# Editing a nanobody against an oyster MAM domain-containing protein

The starting design is a nanobody that lays its three binding loops, CDR1, CDR2 and CDR3, across a tyrosine-rich sheet and neighboring loops of the target, a MAM domain-containing protein from oysters (Ostreidae). All structures and binding effects here are model predictions, not experimental findings.

Target sequence: MLEFVLQSYFGIGPSQGSYYAVFTSSSTTQQYAFLVAEAYLPEFSVRVTFDYTTYGTGKVYFSYGQGETTRYTSLFNSSGDNKVWKTASATIPAGKKSFYYFTGYAGGNGFGVVAIDNVRVTQL

Starting nanobody: QVQLVESGGGLVQAGGSLRLSCAASGSTLRTVLMGWYRQAPGKQRELVATIPGEDIKDYADSVKGRFTISRDNAKNTVYLQMNSLKPEDTAVYYCRHTRIIGGRARDYWGQGTQVTVSS

Folding the sequences together gives this model.
Amino acid sequence: MLEFVLQSYFGIGPSQGSYYAVFTSSSTTQQYAFLVAEAYLPEFSVRVTFDYTTYGTGKVYFSYGQGETTRYTSLFNSSGDNKVWKTASATIPAGKKSFYYFTGYAGGNGFGVVAIDNVRVTQL
Amino acid sequence: QVQLVESGGGLVQAGGSLRLSCAASGSTLRTVLMGWYRQAPGKQRELVATIPGEDIKDYADSVKGRFTISRDNAKNTVYLQMNSLKPEDTAVYYCRHTRIIGGRARDYWGQGTQVTVSS
Repeated sequence: MLEFVLQSYFGIGPSQGSYYAVFTSSSTTQQYAFLVAEAYLPEFSVRVTFDYTTYGTGKVYFSYGQGETTRYTSLFNSSGDNKVWKTASATIPAGKKSFYYFTGYAGGNGFGVVAIDNVRVTQL
Repeated sequence: QVQLVESGGGLVQAGGSLRLSCAASGSTLRTVLMGWYRQAPGKQRELVATIPGEDIKDYADSVKGRFTISRDNAKNTVYLQMNSLKPEDTAVYYCRHTRIIGGRARDYWGQGTQVTVSS
């Protein structure tokens, strides 16, 4: 299983360290990695805001699910190589046992990078 | 325990069609990716098609326009419709599921089904 590698940032205070996640691949076969939120979201509607960047073959999707679903809804996908940090957001409706995750793609036809940082959740 | 069983492979003439099925035993809750990979003798396993979201389907360039991936959640089954088959499509085809368990993604693979395309 390929995974995003967490990189730490030193923030103010030990409990506030920041991380960003990076997934890269130069494999001749396209590779996938998932970055999953550890805990369920609050049951009210939320906006999830995040920074991302892609390079080469890199693509990123943001998806959510609720409850014990076998279906997932993609709320965001990157477009094109940008090589710069961008900010995106998506709204997750109110619901029980809400969770979100990122899917990163890289490789297949050249080197690719996906990076995700600064994920934050606000109540709507 | 999750087990994946592929079926539908076989011998077919070039230009023909096959439909592969991958049935999952057990719960498929939190399955975030279903896909098909293939491996020809002496080569590395390569992506053929994936369905990593409800409305998202990705295909390898070599199969775009010829192959279609689909899923039937009620039957816990993912399909690969292969049309206009070429000898280069000859390989063992493997089903893959990725599931989120305990906040981590885990891969499950089938045993594979042989597809042979004669000229």

Numbering runs sequentially along each chain rather than following an antibody scheme. The binder's Val32 and Leu33 rest against the target's Phe34, and its Ile100 against the target's Val36 and Tyr101. Each trial modifies the best design so far and is compared with it.

## Trial 1: p.Pro52Leu and p.Gly103Leu

What do leucines in CDR2 and CDR3 do?

Result: The pair is predicted to be helpful and is kept. Binder position 52 moves from the target's Tyr105 to its Tyr61 and Thr103. Gly103 only grazed the target's Val36, whereas Leu103 lies against its Glu38, Ala39, Tyr40 and Phe99. Burying more nonpolar surface may outweigh the CDR1 contacts lost, though neither edit is tested alone.

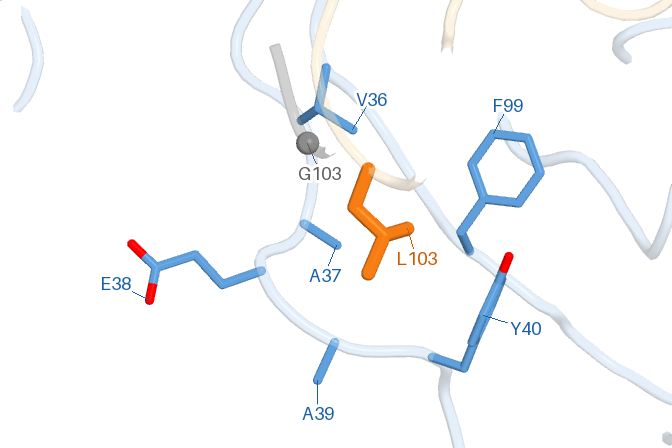
Close-up of p.Gly103Leu near target Val36, Tyr40 and Phe99, with the old side chain gray, the new one orange and target residues blue. Only one of the repeated predictions is pictured each time, with dashes for its possible hydrogen bonds; the text counts only contacts that most of the models share.

## Trial 2: p.Ile100Val and p.Leu103Val

How do shorter CDR3 side chains fare?

Result: The calculation strongly disfavors them and finds no reliable pose. The binder's Ile100 and Leu103 both reached the target's Phe99, and valines may be too short to fill that hydrophobic patch.

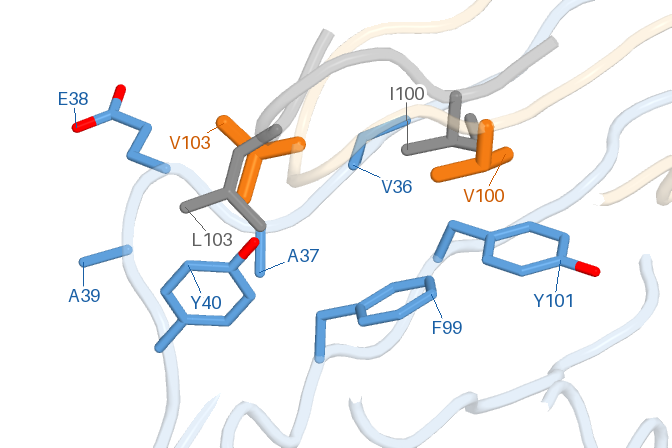
The edits p.Leu103Val and p.Ile100Val near target Val36, Tyr40 and Phe99.

## Trial 3: p.Leu33Gln, p.Asp58Asn and p.Arg106Gln

What follows from an amide in each loop?

Result: The set is predicted to be very harmful, leaving the binder's placement uncertain. Its Asp58 and Arg106 were peripheral, but Leu33 sat against the target's Tyr32 and Phe34. Polar glutamine plausibly suits those rings poorly.

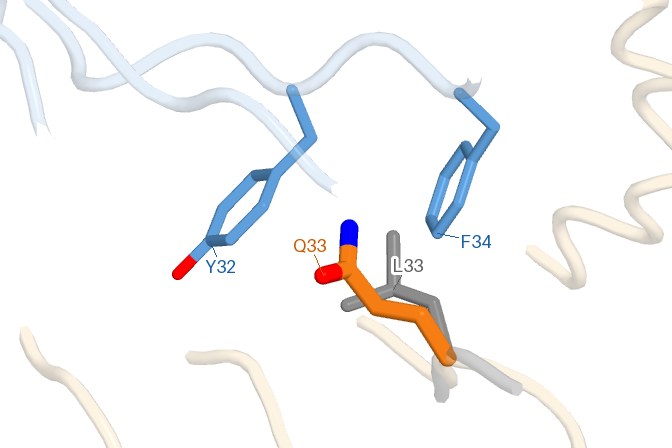
The edit p.Leu33Gln, overlaid on the earlier pose, near target Tyr32 and Phe34.

## Trial 4: p.Asp58Leu and p.Arg106Asn

What if CDR2 and CDR3 each lose a charge?

Result: This is heavily disfavored, with no dependable pose. The binder's Asp58 only brushed the target's Gln30, and Arg106 its Met1, so the contacts do not explain the outcome.

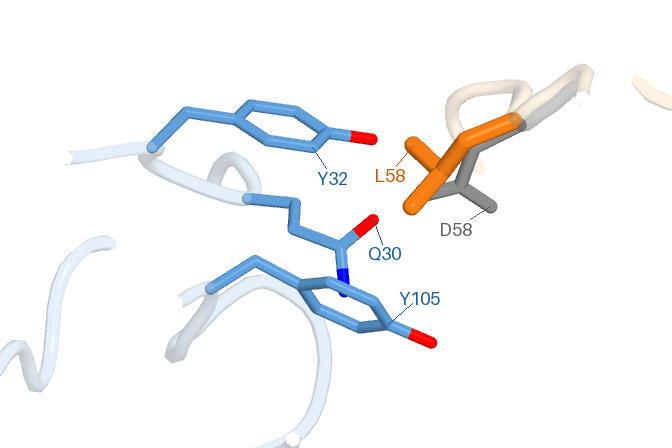
The edit p.Asp58Leu, overlaid on the earlier pose, near target Gln30 and Tyr105.

## Trial 5: p.Leu52Met and p.Ala105Val

How do different nonpolar shapes in CDR2 and CDR3 perform?

Result: They are predicted to be very harmful, and no convincing complex emerges. The binder's Leu52 met the target's Tyr61 and Thr103, and Ala105 its Met1 and Phe34. Longer methionine or branched valine may crowd these sites.

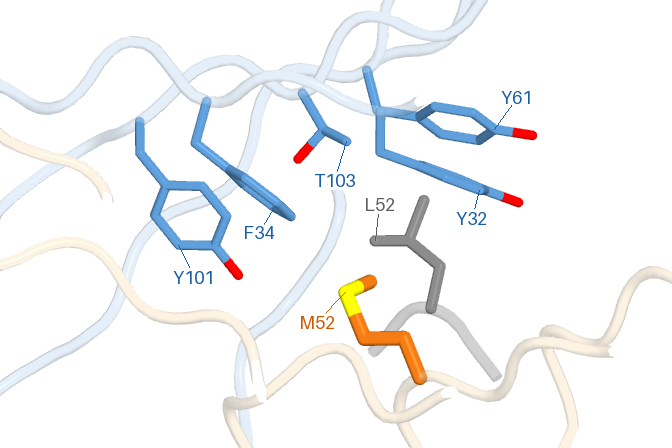
The edit p.Leu52Met, overlaid on the earlier pose, near target Tyr61 and Thr103.

## Trial 6: p.Arg30Met and p.Thr50Arg

What happens when CDR1 loses an arginine and CDR2 gains one?

Result: The calculation strongly disfavors the exchange and cannot place the binder confidently. Methionine cannot keep Arg30's salt bridge to the target's Glu68. Arginine also puts bulk and charge where small Thr50 met the target's Tyr32. Either could matter.

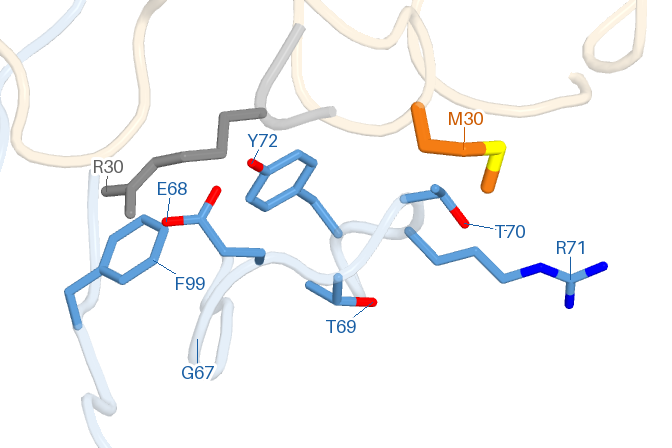
The edit p.Arg30Met, overlaid on the earlier pose, near target Glu68, Tyr72 and Phe99.

## Trial 7: p.Leu29Asn, p.Leu52His and p.Asp107Leu

What comes of more polarity in CDR1 and CDR2 but less in CDR3?

Result: The set is predicted to be harmless but no better, and is not kept. The binder's Asn29 adds a hydrogen bond to the target's Glu68, which leucine already touched. His52 retains the target's Tyr61 while trading its Thr103 for Tyr72, and position 107 stays against the target's Met1. Gains and losses may cancel.

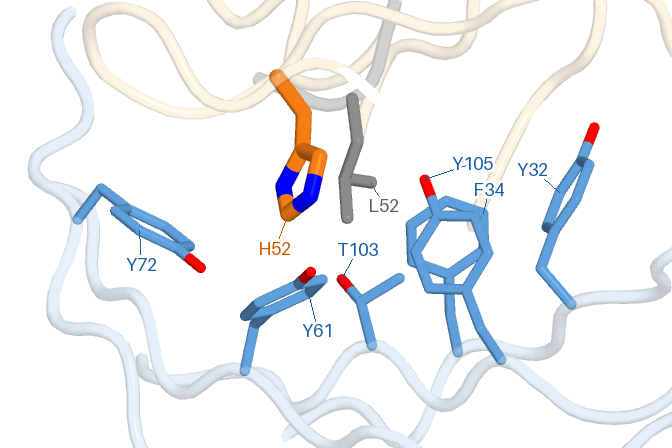
The edit p.Leu52His near target Tyr61, Tyr72 and Thr103.

## Trial 8: p.Arg30Asn

What does a short, neutral side chain do in this CDR1 position?

Result: The edit is favored by the calculation and carried forward. Arg30 formed a salt bridge with the target's Glu68, hydrogen-bonded to its Gly67 backbone and lay against its Tyr72 and Phe99. Asn30 merely skims the target's Glu68 and Thr70. However, the binder's Ile100 gains the target's Tyr101, and Leu103 its Val36. Removing the long side chain may let CDR3 settle more closely.

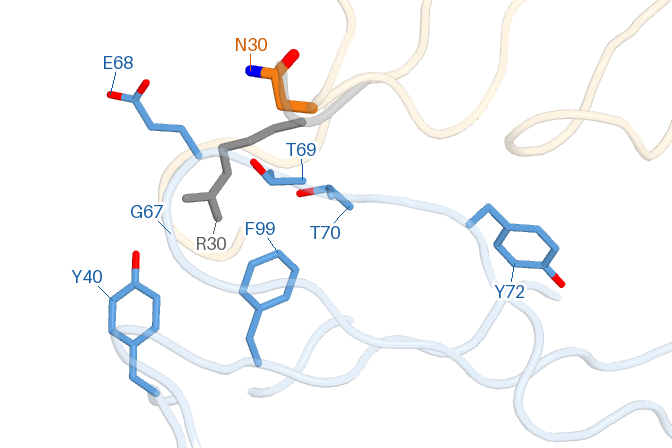
The edit p.Arg30Asn near target Glu68, Thr70 and Tyr72.

## Trial 9: p.Leu52Tyr, p.Ile100Phe and p.Asp107Pro

How do ring-bearing residues fare in CDR2 and CDR3?

Result: Together they are predicted to be very harmful, yielding no trustworthy pose. The binder's Leu52 and Ile100 already nestled against target aromatics, including Tyr61 and Phe99 respectively, so larger rings may not fit. Proline at peripheral position 107 could also distort the loop.

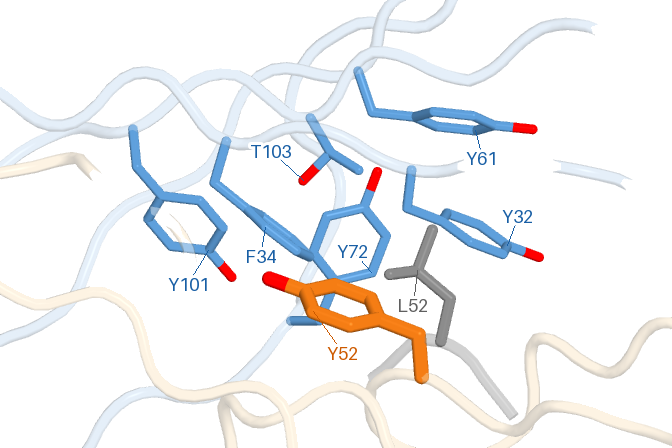
The edit p.Leu52Tyr, overlaid on the earlier pose, near target Tyr61, Tyr72 and Thr103.

## Trial 10: p.Val32Ile and p.Leu103Ala

What if a CDR1 side chain grows while one in CDR3 shrinks?

Result: The calculation strongly disfavors the pair. The binder's Ile32 keeps the target's Phe34 and Tyr101, exchanging its Thr70 for Tyr72. Ala103 loses leucine's contact with the target's Tyr40 and Phe99 and only skims the nearby loop. That emptied patch is the likelier cause.

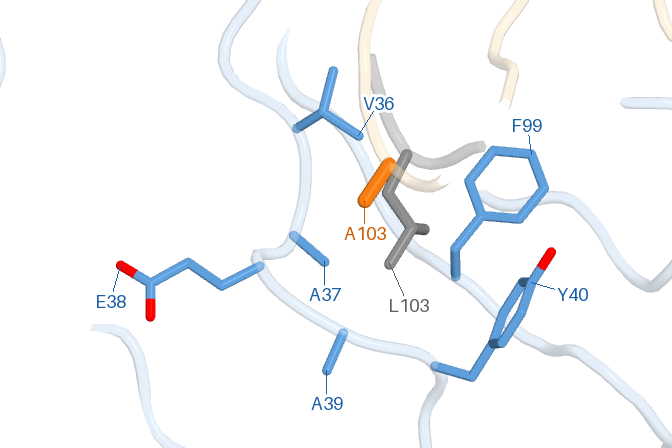
The edit p.Leu103Ala near target Val36, Ala39, Tyr40 and Phe99.

## Trial 11: p.Asp58Asn

What does neutralizing this CDR2 aspartate do by itself?

Result: It is predicted to be very harmful. Asp58 grazed the target's Gln30 and Tyr105, whereas Asn58 hydrogen-bonds to its Lys59 and rests on its Tyr105. Yet the binder's Leu52, Leu103 and Ala105 each lose contact elsewhere, suggesting that the local gain comes with a poorer overall fit.

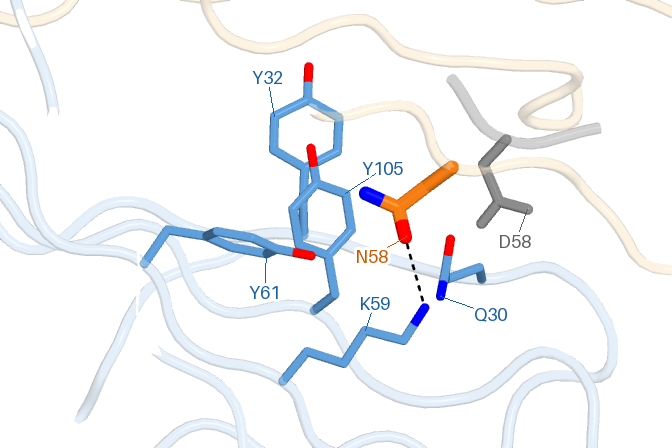
The edit p.Asp58Asn near target Gln30, Lys59 and Tyr105.

## Trial 12: p.Gly102Ser, p.Leu103Ser and p.Asp107Tyr

How does CDR3 respond to hydroxyl groups?

Result: The set is heavily disfavored, and the pose becomes unreliable. The binder's Gly102 and Asp107 hardly met the target. Small, polar Ser103 probably cannot replace leucine against the target's Val36, Tyr40 and Phe99.

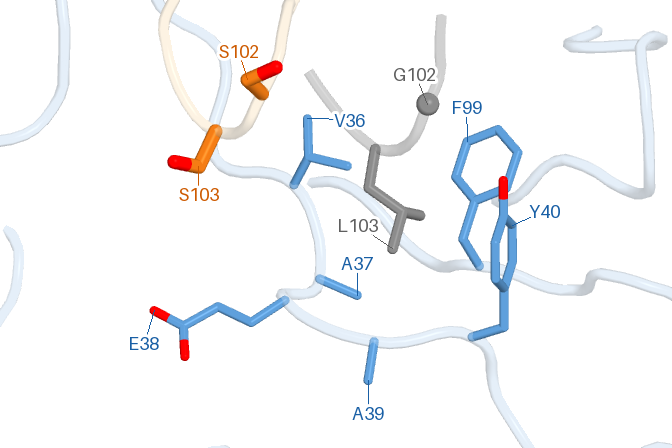
The edits p.Leu103Ser and p.Gly102Ser, overlaid on the earlier pose, near target Val36, Tyr40 and Phe99.

## Trial 13: p.Val32Ile and p.Glu54Arg

What about a larger CDR1 residue with a charge reversal in CDR2?

Result: The pair is predicted to be very harmful, with no credible placement. The binder's Val32 met the target's Phe34, Thr70 and Tyr101, while Glu54 brushed its Tyr72. Arg54 might be repelled by the target's neighboring Arg71.

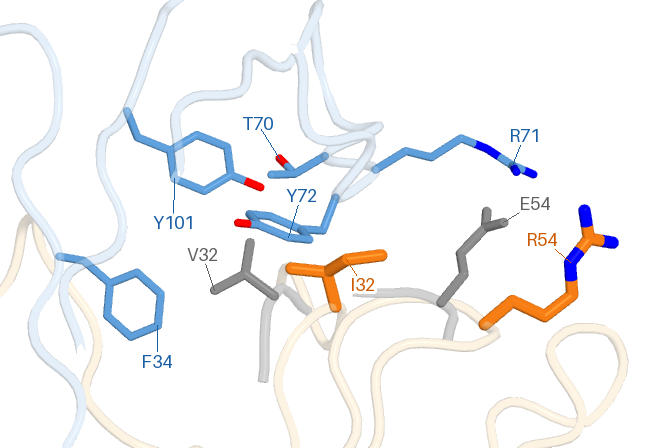
The edits p.Val32Ile and p.Glu54Arg, overlaid on the earlier pose, near target Phe34, Arg71 and Tyr72.

## Trial 14: p.Val32Leu and p.Ile100Trp

What does more hydrophobic bulk in CDR1 and CDR3 do?

Result: The calculation strongly disfavors it and settles on no firm pose. The binder's Val32 and Ile100 both touched the target's Tyr101, and enlarging them together may overfill that space.

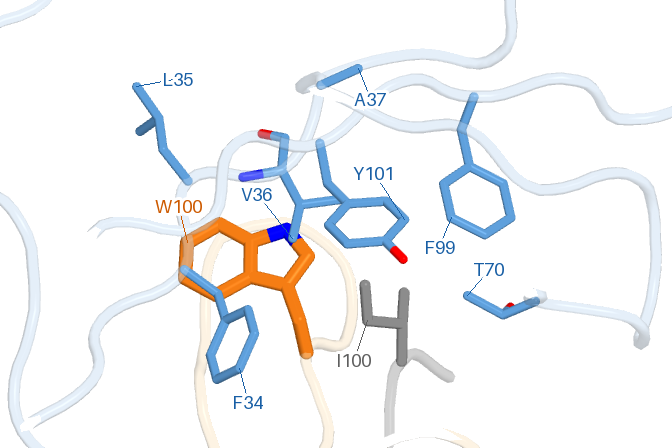
The edit p.Ile100Trp, overlaid on the earlier pose, near target Val36, Phe99 and Tyr101.

## Trial 15: p.Asn30Ser, p.Thr50Tyr and p.Ile100Asp

How do a CDR1 serine, a CDR2 tyrosine and a CDR3 aspartate combine?

Result: They are predicted to be very harmful, leaving the pose in doubt. The binder's Asn30 made little contact, but Tyr50 may crowd the target's Tyr32. Asp100 would put a charge where isoleucine met the target's Val36, Phe99 and Tyr101, which is costly to bury.

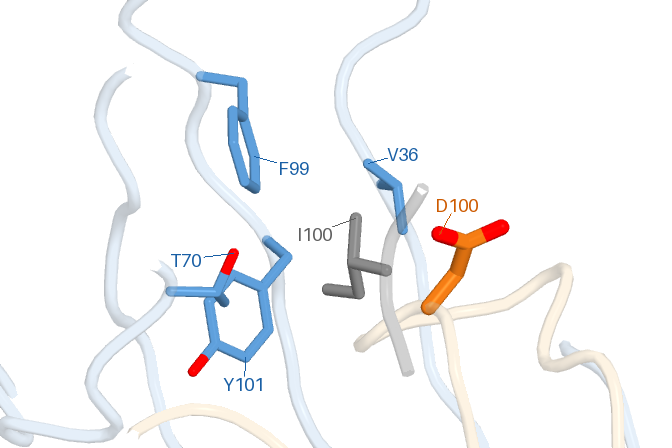
The edit p.Ile100Asp, overlaid on the earlier pose, near target Val36, Phe99 and Tyr101.

## Trial 16: p.Val32Ile, p.Glu54Tyr and p.Asp58Asn

What if CDR2 loses two negative charges while a CDR1 residue grows?

Result: The combination is favored by the calculation and kept. The binder's Ile32 retains the target's Phe34 and Tyr101. Where Glu54 barely reached the target's Tyr72, Tyr54 lies against it and their backbones hydrogen-bond. Asn58 now bonds to the target's Gln30, and the binder's framework gains hydrogen bonds to the target's Thr28 and Thr29. Since p.Asp58Asn alone was disfavored, context evidently matters, and no single edit can take the credit.

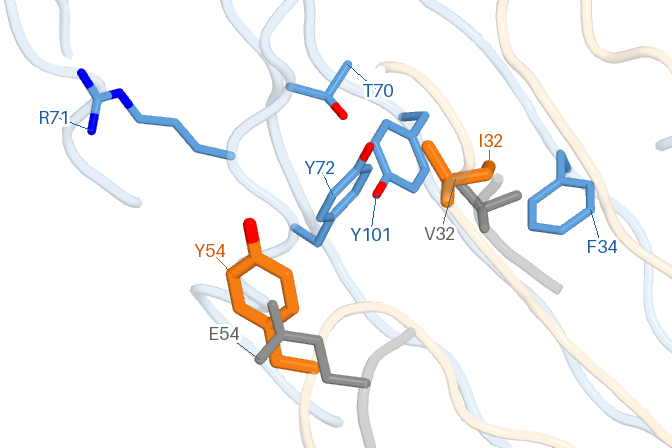
The edits p.Val32Ile and p.Glu54Tyr near target Phe34, Tyr72 and Tyr101.

## Trial 17: p.Leu33Ser, p.Asn58Leu and p.Tyr59Ile

What follows from a polar residue in CDR1 and aliphatic ones in CDR2?

Result: This set is predicted to be very harmful, without a reliable complex. Ser33 would cover less of the target's Tyr32 and Phe34, and Leu58 cannot make asparagine's hydrogen bond to the target's Gln30. The binder's Tyr59 scarcely touched the target.

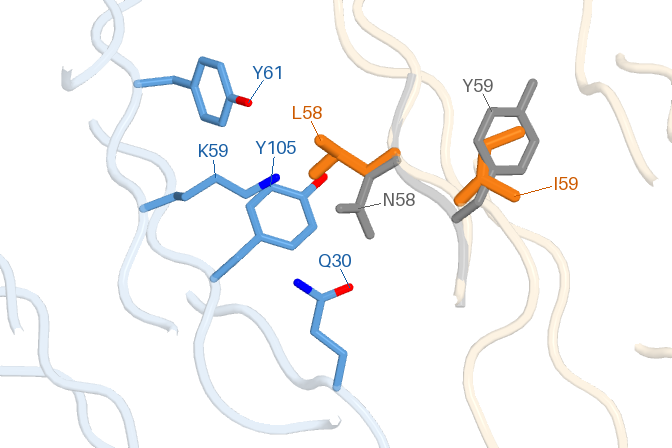
The edits p.Asn58Leu and p.Tyr59Ile, overlaid on the earlier pose, near target Gln30 and Tyr105.

## The final design

The best design overall comes from trial 16. It carries p.Arg30Asn, p.Val32Ile, p.Pro52Leu, p.Glu54Tyr, p.Asp58Asn and p.Gly103Leu, has a confidently modelled interface, and is strongly favored over the start.

Final nanobody: QVQLVESGGGLVQAGGSLRLSCAASGSTLNTILMGWYRQAPGKQRELVATILGYDIKNYADSVKGRFTISRDNAKNTVYLQMNSLKPEDTAVYYCRHTRIIGLRARDYWGQGTQVTVSS

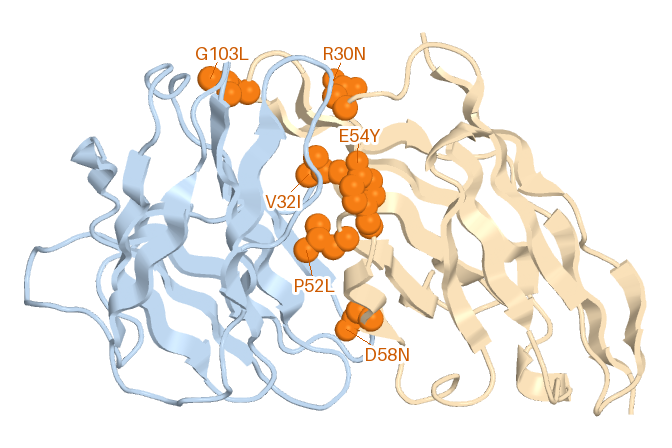
The final complex, with the target pale blue, the binder pale orange and side chains that differ from the start as orange spheres.

## What this target wants

The predictions favor medium-sized aliphatic side chains against the target's aromatic surface. The binder's Ile100 and Leu103 cover the target's Val36 and Phe99, Ile32 and Leu33 its Phe34, and Leu52 its Tyr61. At the edges, they favor Asn over Arg at binder position 30, and Tyr54 against the target's Tyr72 in combination with Ile32 and Asn58.

They disfavor variants with small or polar replacements for the binder's Leu33 or Leu103, bulky replacements for Thr50, or smaller, aromatic or charged replacements for Ile100. These warnings rest on grouped edits. The single edits suggest valuing overall fit above any one salt bridge or hydrogen bond.